User: A tryptophan sits on a strand of my target, a YD repeat-containing protein, where an antibody Fv is modelled to bind.

Target: MEKMLHLLETFTARGSDGQTYRVQAYEHLARLDAVPDTQGLWEPTGLTEYKLADGRHVSVDKDGAMTLAGTGMRLERDPSLQA

Starting Fv: VH: QVQLVQSGAEVKKPGSSVKVSCKASGGTSSIGIIGWVRQAPGQGLEWVGSVIAAFGTTNYARKFQGRVTITADKSSNIAYMELTSLRFEDTAVYYCARVVYAISEYDPDLPRLVFAVWGQGTTVTVSS VL: QSALTQPPSASGSPGQSVTISCTGTYNDVGRYDSVSWYQQHAGKVPKLMIFEVSKRLSGVPDRFSGSKSGNTASLTVSGLQAEDEADYYCSSSDYETKEFVFGGGTKLTVL

Here is the predicted structure of the unmutated complex.
């Protein structure tokens, strides 16, 4: 089964350290059924992944709260500074 | 195979609101992306808007901005479209459709969105 | 505001070929392979036939073909059969805005 990681959105978040971070939201895609005439169609699997531009992962809980993995630092989305 | 089953027909008065549901079933674990398309009697297809269930991101046709709200409940695999301040010209069949990406190997960063699976349609009639 | 222009009707006899045009802007049609085609039989829901201008969905007969030249995409139905009588819609989507547009539709009649 072919799969890919698709960048859907990049947004700006403020860390509890006062710094601004660019967060990339990815969705996981899977190729639709392997019938030859449907090559090139992809559907979302429902899995998501958030990363900083430097590749560090961001954990997002069920309430949408964001934490930079490994550090525990809270990130908050800032819609007024959207990239 | 994924199937989309919509709520039943509605008759509404002008100025009221309607909320149509669209349940994804048939073995999928994810609702994915749901688009809404309407068709007035004897007329063509008209895109209303869409929701990306994983993020709650919505996009609405400019004509409907301010009157439409599209939502998705990931846990139940149900999407909703609510249209407010109904007018006589809102009389139509409203379809939900599962949107997928067409991704070319030549332009992989520019996916195209297509309506791959369609619900049966919900007739909304606006009448005094 | 994007609009896709289709002829309102087209017709042909069994065994002939019919071409349905879909004209839009450079951004909607000419720049990328963004046009898709949908078929809708009377009283039925639409179904996707062709995507990325020319790629057929599984189960679509190869007598349906798509192409484009400049800002005009075309759906050609060869070997026309009675069951091809339906409405045909082109569409285009914009990935950056996540917006869609449909053409006005073409009623294909088999004589």

HC and LC mark the antibody's heavy and light chains, each numbered sequentially. What happens with HC Y101N and LC R56H?

Advisor: All structures and outcomes here are computed, not measured. HC Tyr101, in CDR-H3, lies against target His6, Glu27, Leu29 and Pro44, hydrogen-bonds to Glu27 and pairs backbones with Trp42. LC Arg56 grazes target Asp37 and Thr38. This design ranks far lower than the start, with no reliable pose. Losing the ring is a plausible cause, though neither change is isolated.

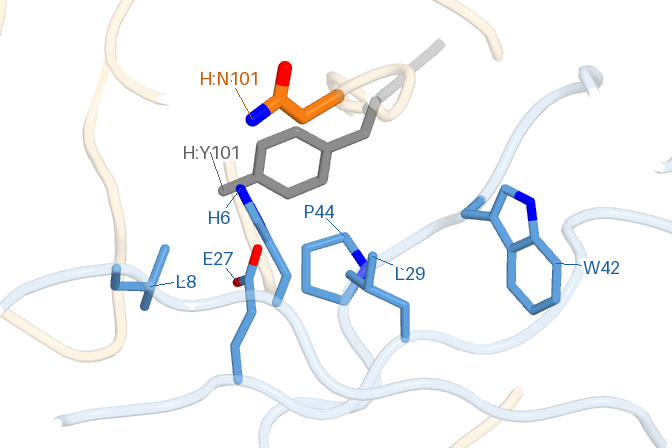
HC Y101N near target His6, Glu27 and Trp42, with the old side chain gray, the new orange and target residues blue. Only one of the repeated predictions is pictured each time, with dashes for its possible hydrogen bonds; a bond that most other predictions lack is treated as absent in the text.

User: What about HC A102E and I103L with LC R56K?

Advisor: HC Ala102 brushes target Gly40 and Leu41, HC Ile103 pairs backbones with Gly40 and rests on Trp42, and LC Arg56 skims Asp37 and Thr38. The result is a far poorer predicted binder, too uncertainly placed to show why.

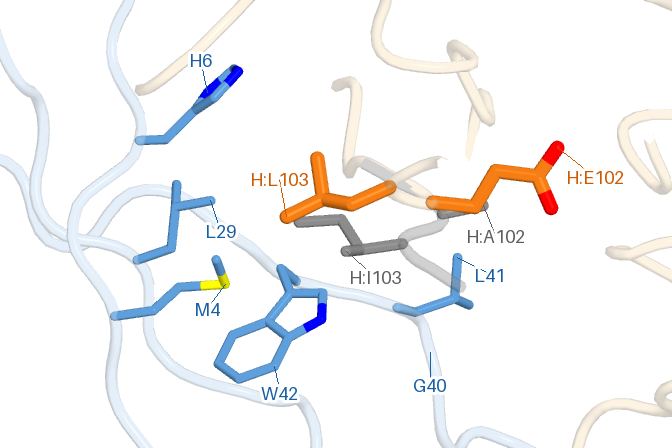
HC A102E and I103L near target Gly40, Leu41 and Trp42.

User: And HC V114F with LC K55L?

Advisor: HC Val114 just reaches target Leu41, and LC Lys55 just reaches Gln39. The design ranks lower, with no dependable pose to explain it.

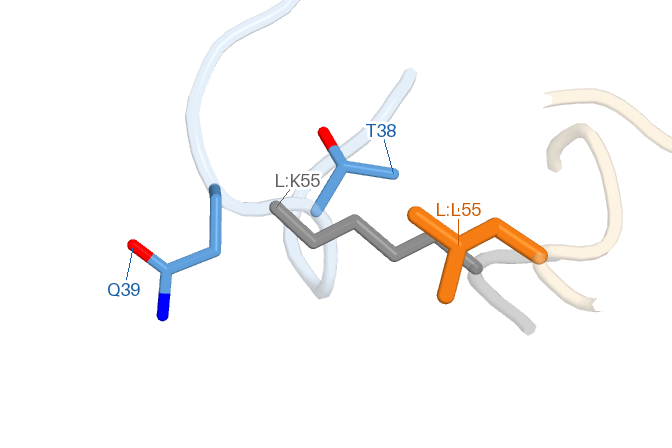
LC K55L near target Thr38 and Gln39.

User: How do HC F55S and I103V fare?

Advisor: HC Phe55, in CDR-H2, covers target Leu8, Ala25, Thr48 and Tyr50, while HC Ile103 meets Gly40 and Trp42. This ranks far lower, so the start remains the current lead. The pose is unresolved, but both changes remove nonpolar bulk, which probably matters.

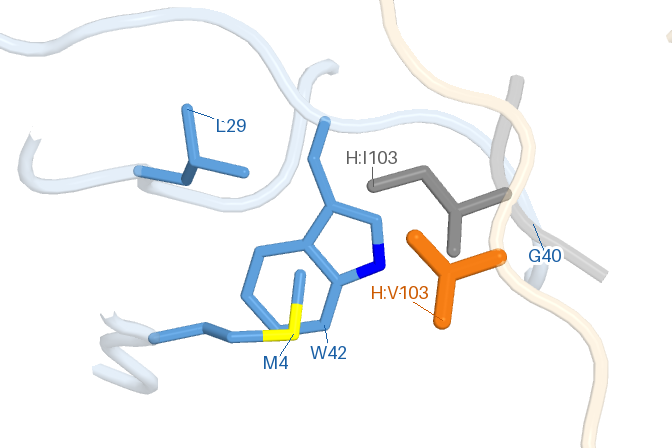
HC I103V near target Met4, Gly40 and Trp42.

User: What about HC T28S, S30N and I33Y in CDR-H1?

Advisor: HC Thr28 has no lasting contact, HC Ser30 touches target Thr45, and HC Ile33 rests on Pro44. This better predicted binder becomes the current lead. HC Asn30 hydrogen-bonds to the backbone of target Pro44 and Thr45, while HC Tyr33 only grazes Pro44 and HC Ser28 stays free. The amide's bonds may explain the gain, but the changes come together.

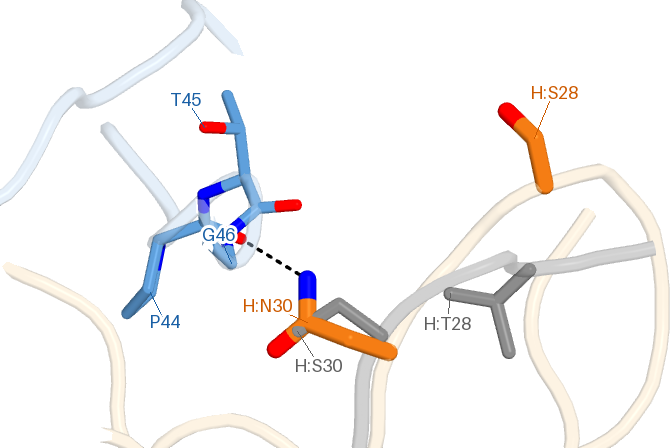
HC S30N and T28S with target Pro44, Thr45 and Gly46.

User: And LC L57Y with S58R in CDR-L2?

Advisor: LC Leu57 leans on target Thr38, which LC Ser58 brushes. The design ranks about level and is not kept. LC Tyr57 reaches target Leu41 and LC Arg58 forms a salt bridge with Asp33, but HC Val100 loses Glu43, perhaps an even trade.

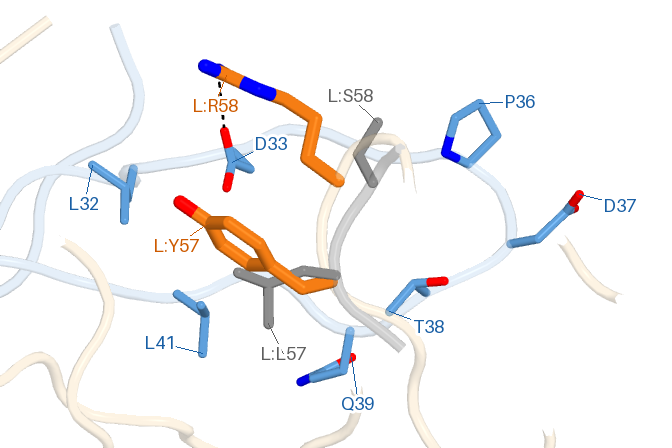
LC L57Y and S58R near target Asp33, Thr38 and Leu41.

User: What do HC T57I, HC V100L and LC K98R do?

Advisor: HC Thr57 grazes target Glu9, HC Val100 contacts Leu41 and Glu43, and LC Lys98 skims Leu8. The design ranks higher, and all three changes carry forward. HC Leu100 spans target Leu32, Thr38, Leu41, Trp42 and Glu43, HC Ile57 sits against Leu8 and Glu9, and LC Arg98 hydrogen-bonds to the Leu8 backbone. Fuller packing and the new bond could both contribute.

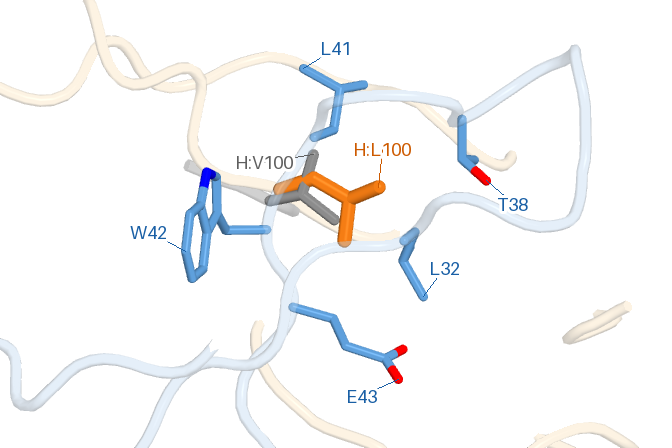
HC V100L among target Leu32, Leu41, Trp42 and Glu43.

User: How about HC S28V, F55L and Y101R?

Advisor: HC Ser28 is free, HC Phe55 covers its patch plus target Glu27, and HC Tyr101 holds its original contacts. This is a far poorer predicted binder. HC Arg101 keeps the Trp42 backbone bond and forms a salt bridge with Glu27, but loses Pro44. HC Leu55 loses Glu27, and HC Val28 stays free. A charge pair apparently cannot make up for the missing rings.

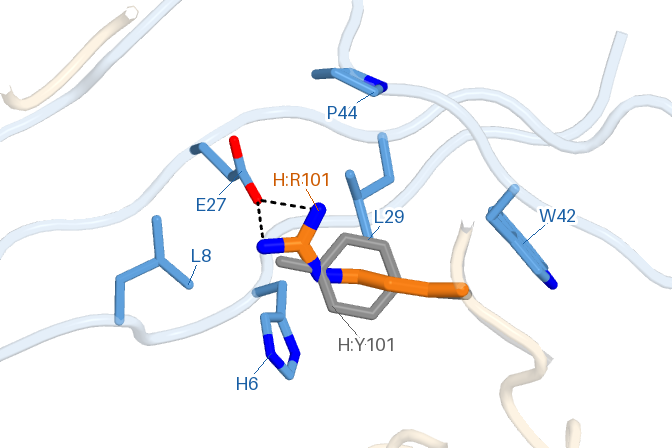
HC Y101R near target Glu27, Trp42 and Pro44.

User: And HC I57M with L100A?

Advisor: HC Ile57 contacts target Leu8 and Glu9, and HC Leu100 fills the space between Leu32 and the Trp42 strand. The pair ranks lower. HC Met57 keeps only Leu8, and HC Ala100 scarcely reaches Leu41 and Trp42. LC Leu57 also loses its contacts, so reduced packing is the likely cost.

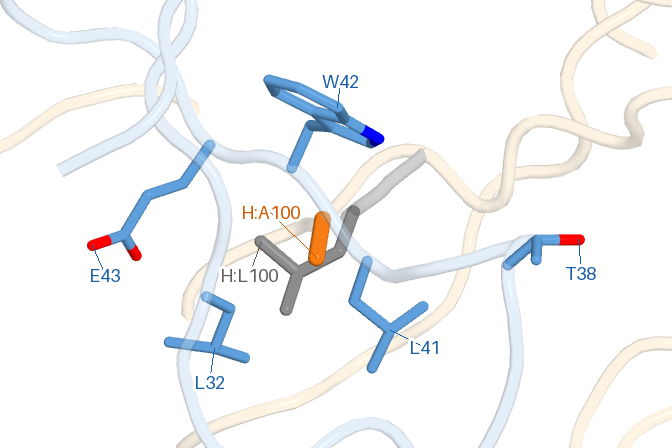
HC L100A near target Leu32, Leu41 and Trp42.

User: What about LC L57I and Y95N?

Advisor: LC Leu57 touches target Asp37, Thr38 and Leu41. LC Tyr95, in CDR-L3, lies against His6 and hydrogen-bonds to it and the Leu7 backbone. The design ranks higher and becomes the current lead. LC Ile57 keeps only Asp37 and LC Asn95 grazes His6, while HC Ala54 gains Gly46 and HC Pro111 gains His6. These contacts do not clearly explain the improvement.

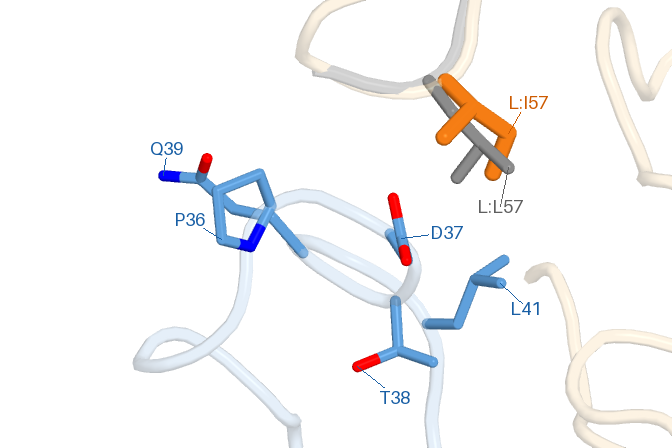
LC L57I near target Asp37, Thr38 and Leu41.

User: And HC Y106T with LC E99K?

Advisor: Neither HC Tyr106 nor LC Glu99 steadily touches the target. The ranking is essentially unchanged, and the current lead stays. The replacements make no steady contact either, which probably explains it.

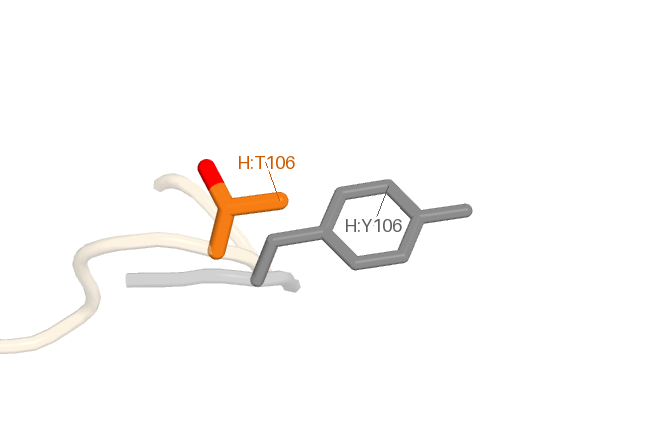
HC Y106T, with no target residue close enough to draw.

User: How does HC F55S fare with LC N95G?

Advisor: HC Phe55 now covers target Leu8, Ala25, Tyr26, Glu27, Thr48 and Tyr50, and LC Asn95 brushes His6. A poorer predicted binder results. HC Ser55 merely grazes Leu8, and LC Gly95 has no stable contact. Uncovering the phenylalanine's patch seems the larger loss.

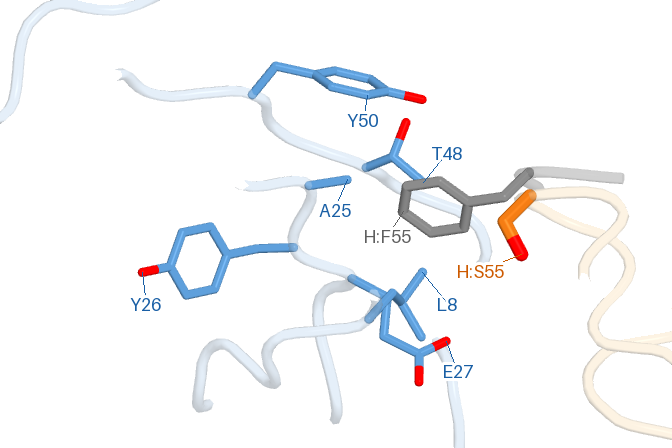
HC F55S near target Leu8, Ala25 and Tyr50.

User: What about HC Y106T, HC F115M and LC N95S?

Advisor: HC Tyr106 and Phe115 lack steady contacts, and LC Asn95 skims target His6. This ranks about the same and is not adopted. None of the new residues engages the target, suggesting little is at stake here.

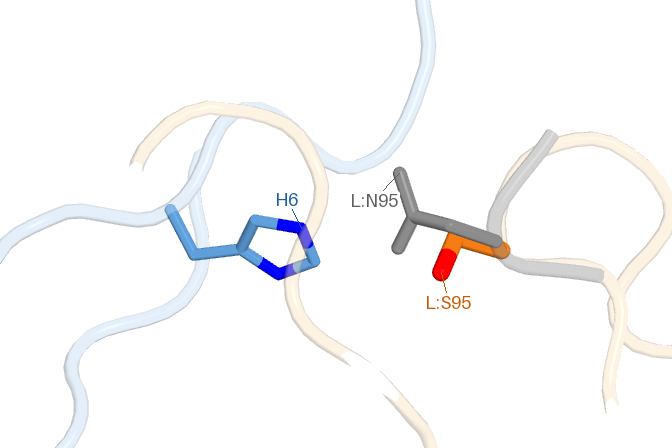
LC N95S near target His6.

User: And HC L100K with LC R98K?

Advisor: HC Leu100 nestles against target Leu32, Thr38 and Leu41 through Glu43, while LC Arg98 bonds to the Leu8 backbone. The design ranks lower. HC Lys100 forms a salt bridge with Glu43 but gives up Leu32, Thr38 and Trp42, and LC Lys98 loses the backbone bond. Either loss could outweigh the charge pair.

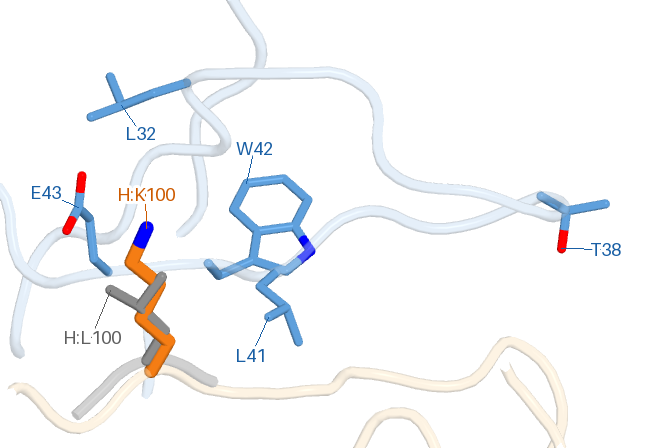
HC L100K near target Leu32, Leu41 and Glu43.

User: What do HC L100I, HC V114A and LC S58Y do?

Advisor: HC Leu100 has those same contacts, HC Val114 rests on target Leu41, and LC Ser58 touches Pro36 and hydrogen-bonds to Gln39. This is a poorer predicted binder. HC Ile100 keeps only Leu32 and Leu41, and HC Ala114 loses contact, although LC Tyr58 adds Val35. Isoleucine's earlier branching may fit less well, but it is not tested alone.

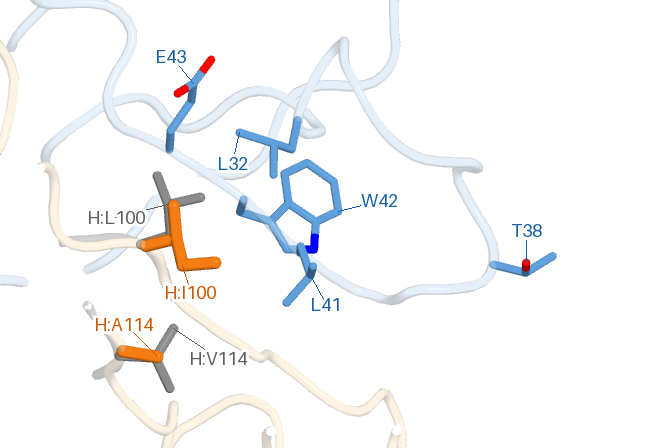
HC L100I and V114A near target Leu32, Leu41 and Trp42.

User: How about HC I52N with LC R98F?

Advisor: HC Ile52 lies against target Leu8, whose backbone bonds to LC Arg98. The design ranks lower. HC Asn52 instead hydrogen-bonds to Glu27, and LC Phe98 touches Leu8 without the bond. The original pairing probably suits Leu8 better.

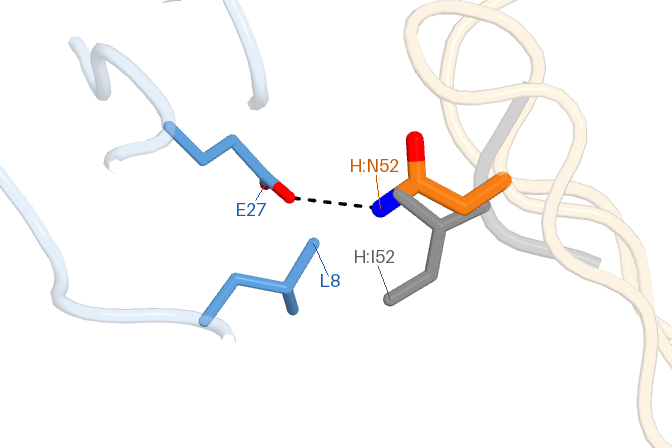
HC I52N near target Leu8 and Glu27.

User: Which design is best overall?

Advisor: The current lead, carrying HC T28S, S30N, I33Y, T57I and V100L with LC L57I, Y95N and K98R. It ranks far higher than the start, and its modelled interface is moderately confident.

Its sequence: VH: QVQLVQSGAEVKKPGSSVKVSCKASGGSSNIGYIGWVRQAPGQGLEWVGSVIAAFGITNYARKFQGRVTITADKSSNIAYMELTSLRFEDTAVYYCARVLYAISEYDPDLPRLVFAVWGQGTTVTVSS VL: QSALTQPPSASGSPGQSVTISCTGTYNDVGRYDSVSWYQQHAGKVPKLMIFEVSKRISGVPDRFSGSKSGNTASLTVSGLQAEDEADYYCSSSDNETREFVFGGGTKLTVL

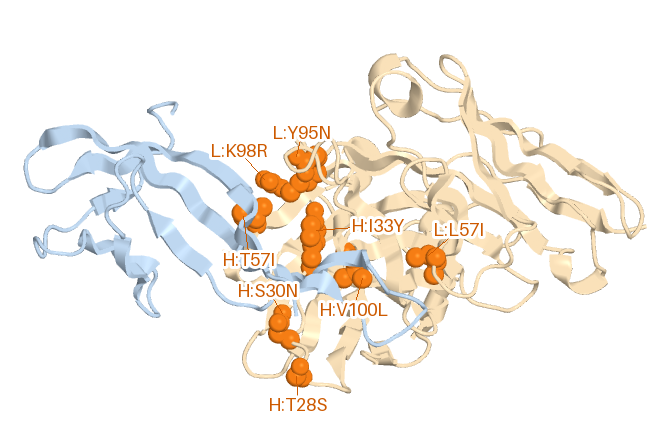
The whole final complex, with the target pale blue, the binder pale orange and changed side chains as orange spheres.

User: What does this target want from a binder?

Advisor: The predictions favor rings at two positions: HC Phe55 over target Leu8, Ala25 and Tyr50, and HC Tyr101 bonded to Glu27 and the Trp42 backbone. They favor leucine at HC 100, against target Leu32 and the Trp42 strand, and isoleucines at HC 52 and 57 around Leu8. The preferred polar contacts run from HC Asn30 and LC Arg98 to the target's backbone. HC Arg98's salt bridge with target Glu43 persists but is untested.

Because changes come in groups, individual roles remain inferences. Still, the predictions argue against removing either ring, shrinking HC Leu100 or moving its branch, and trading broad packing for a salt bridge.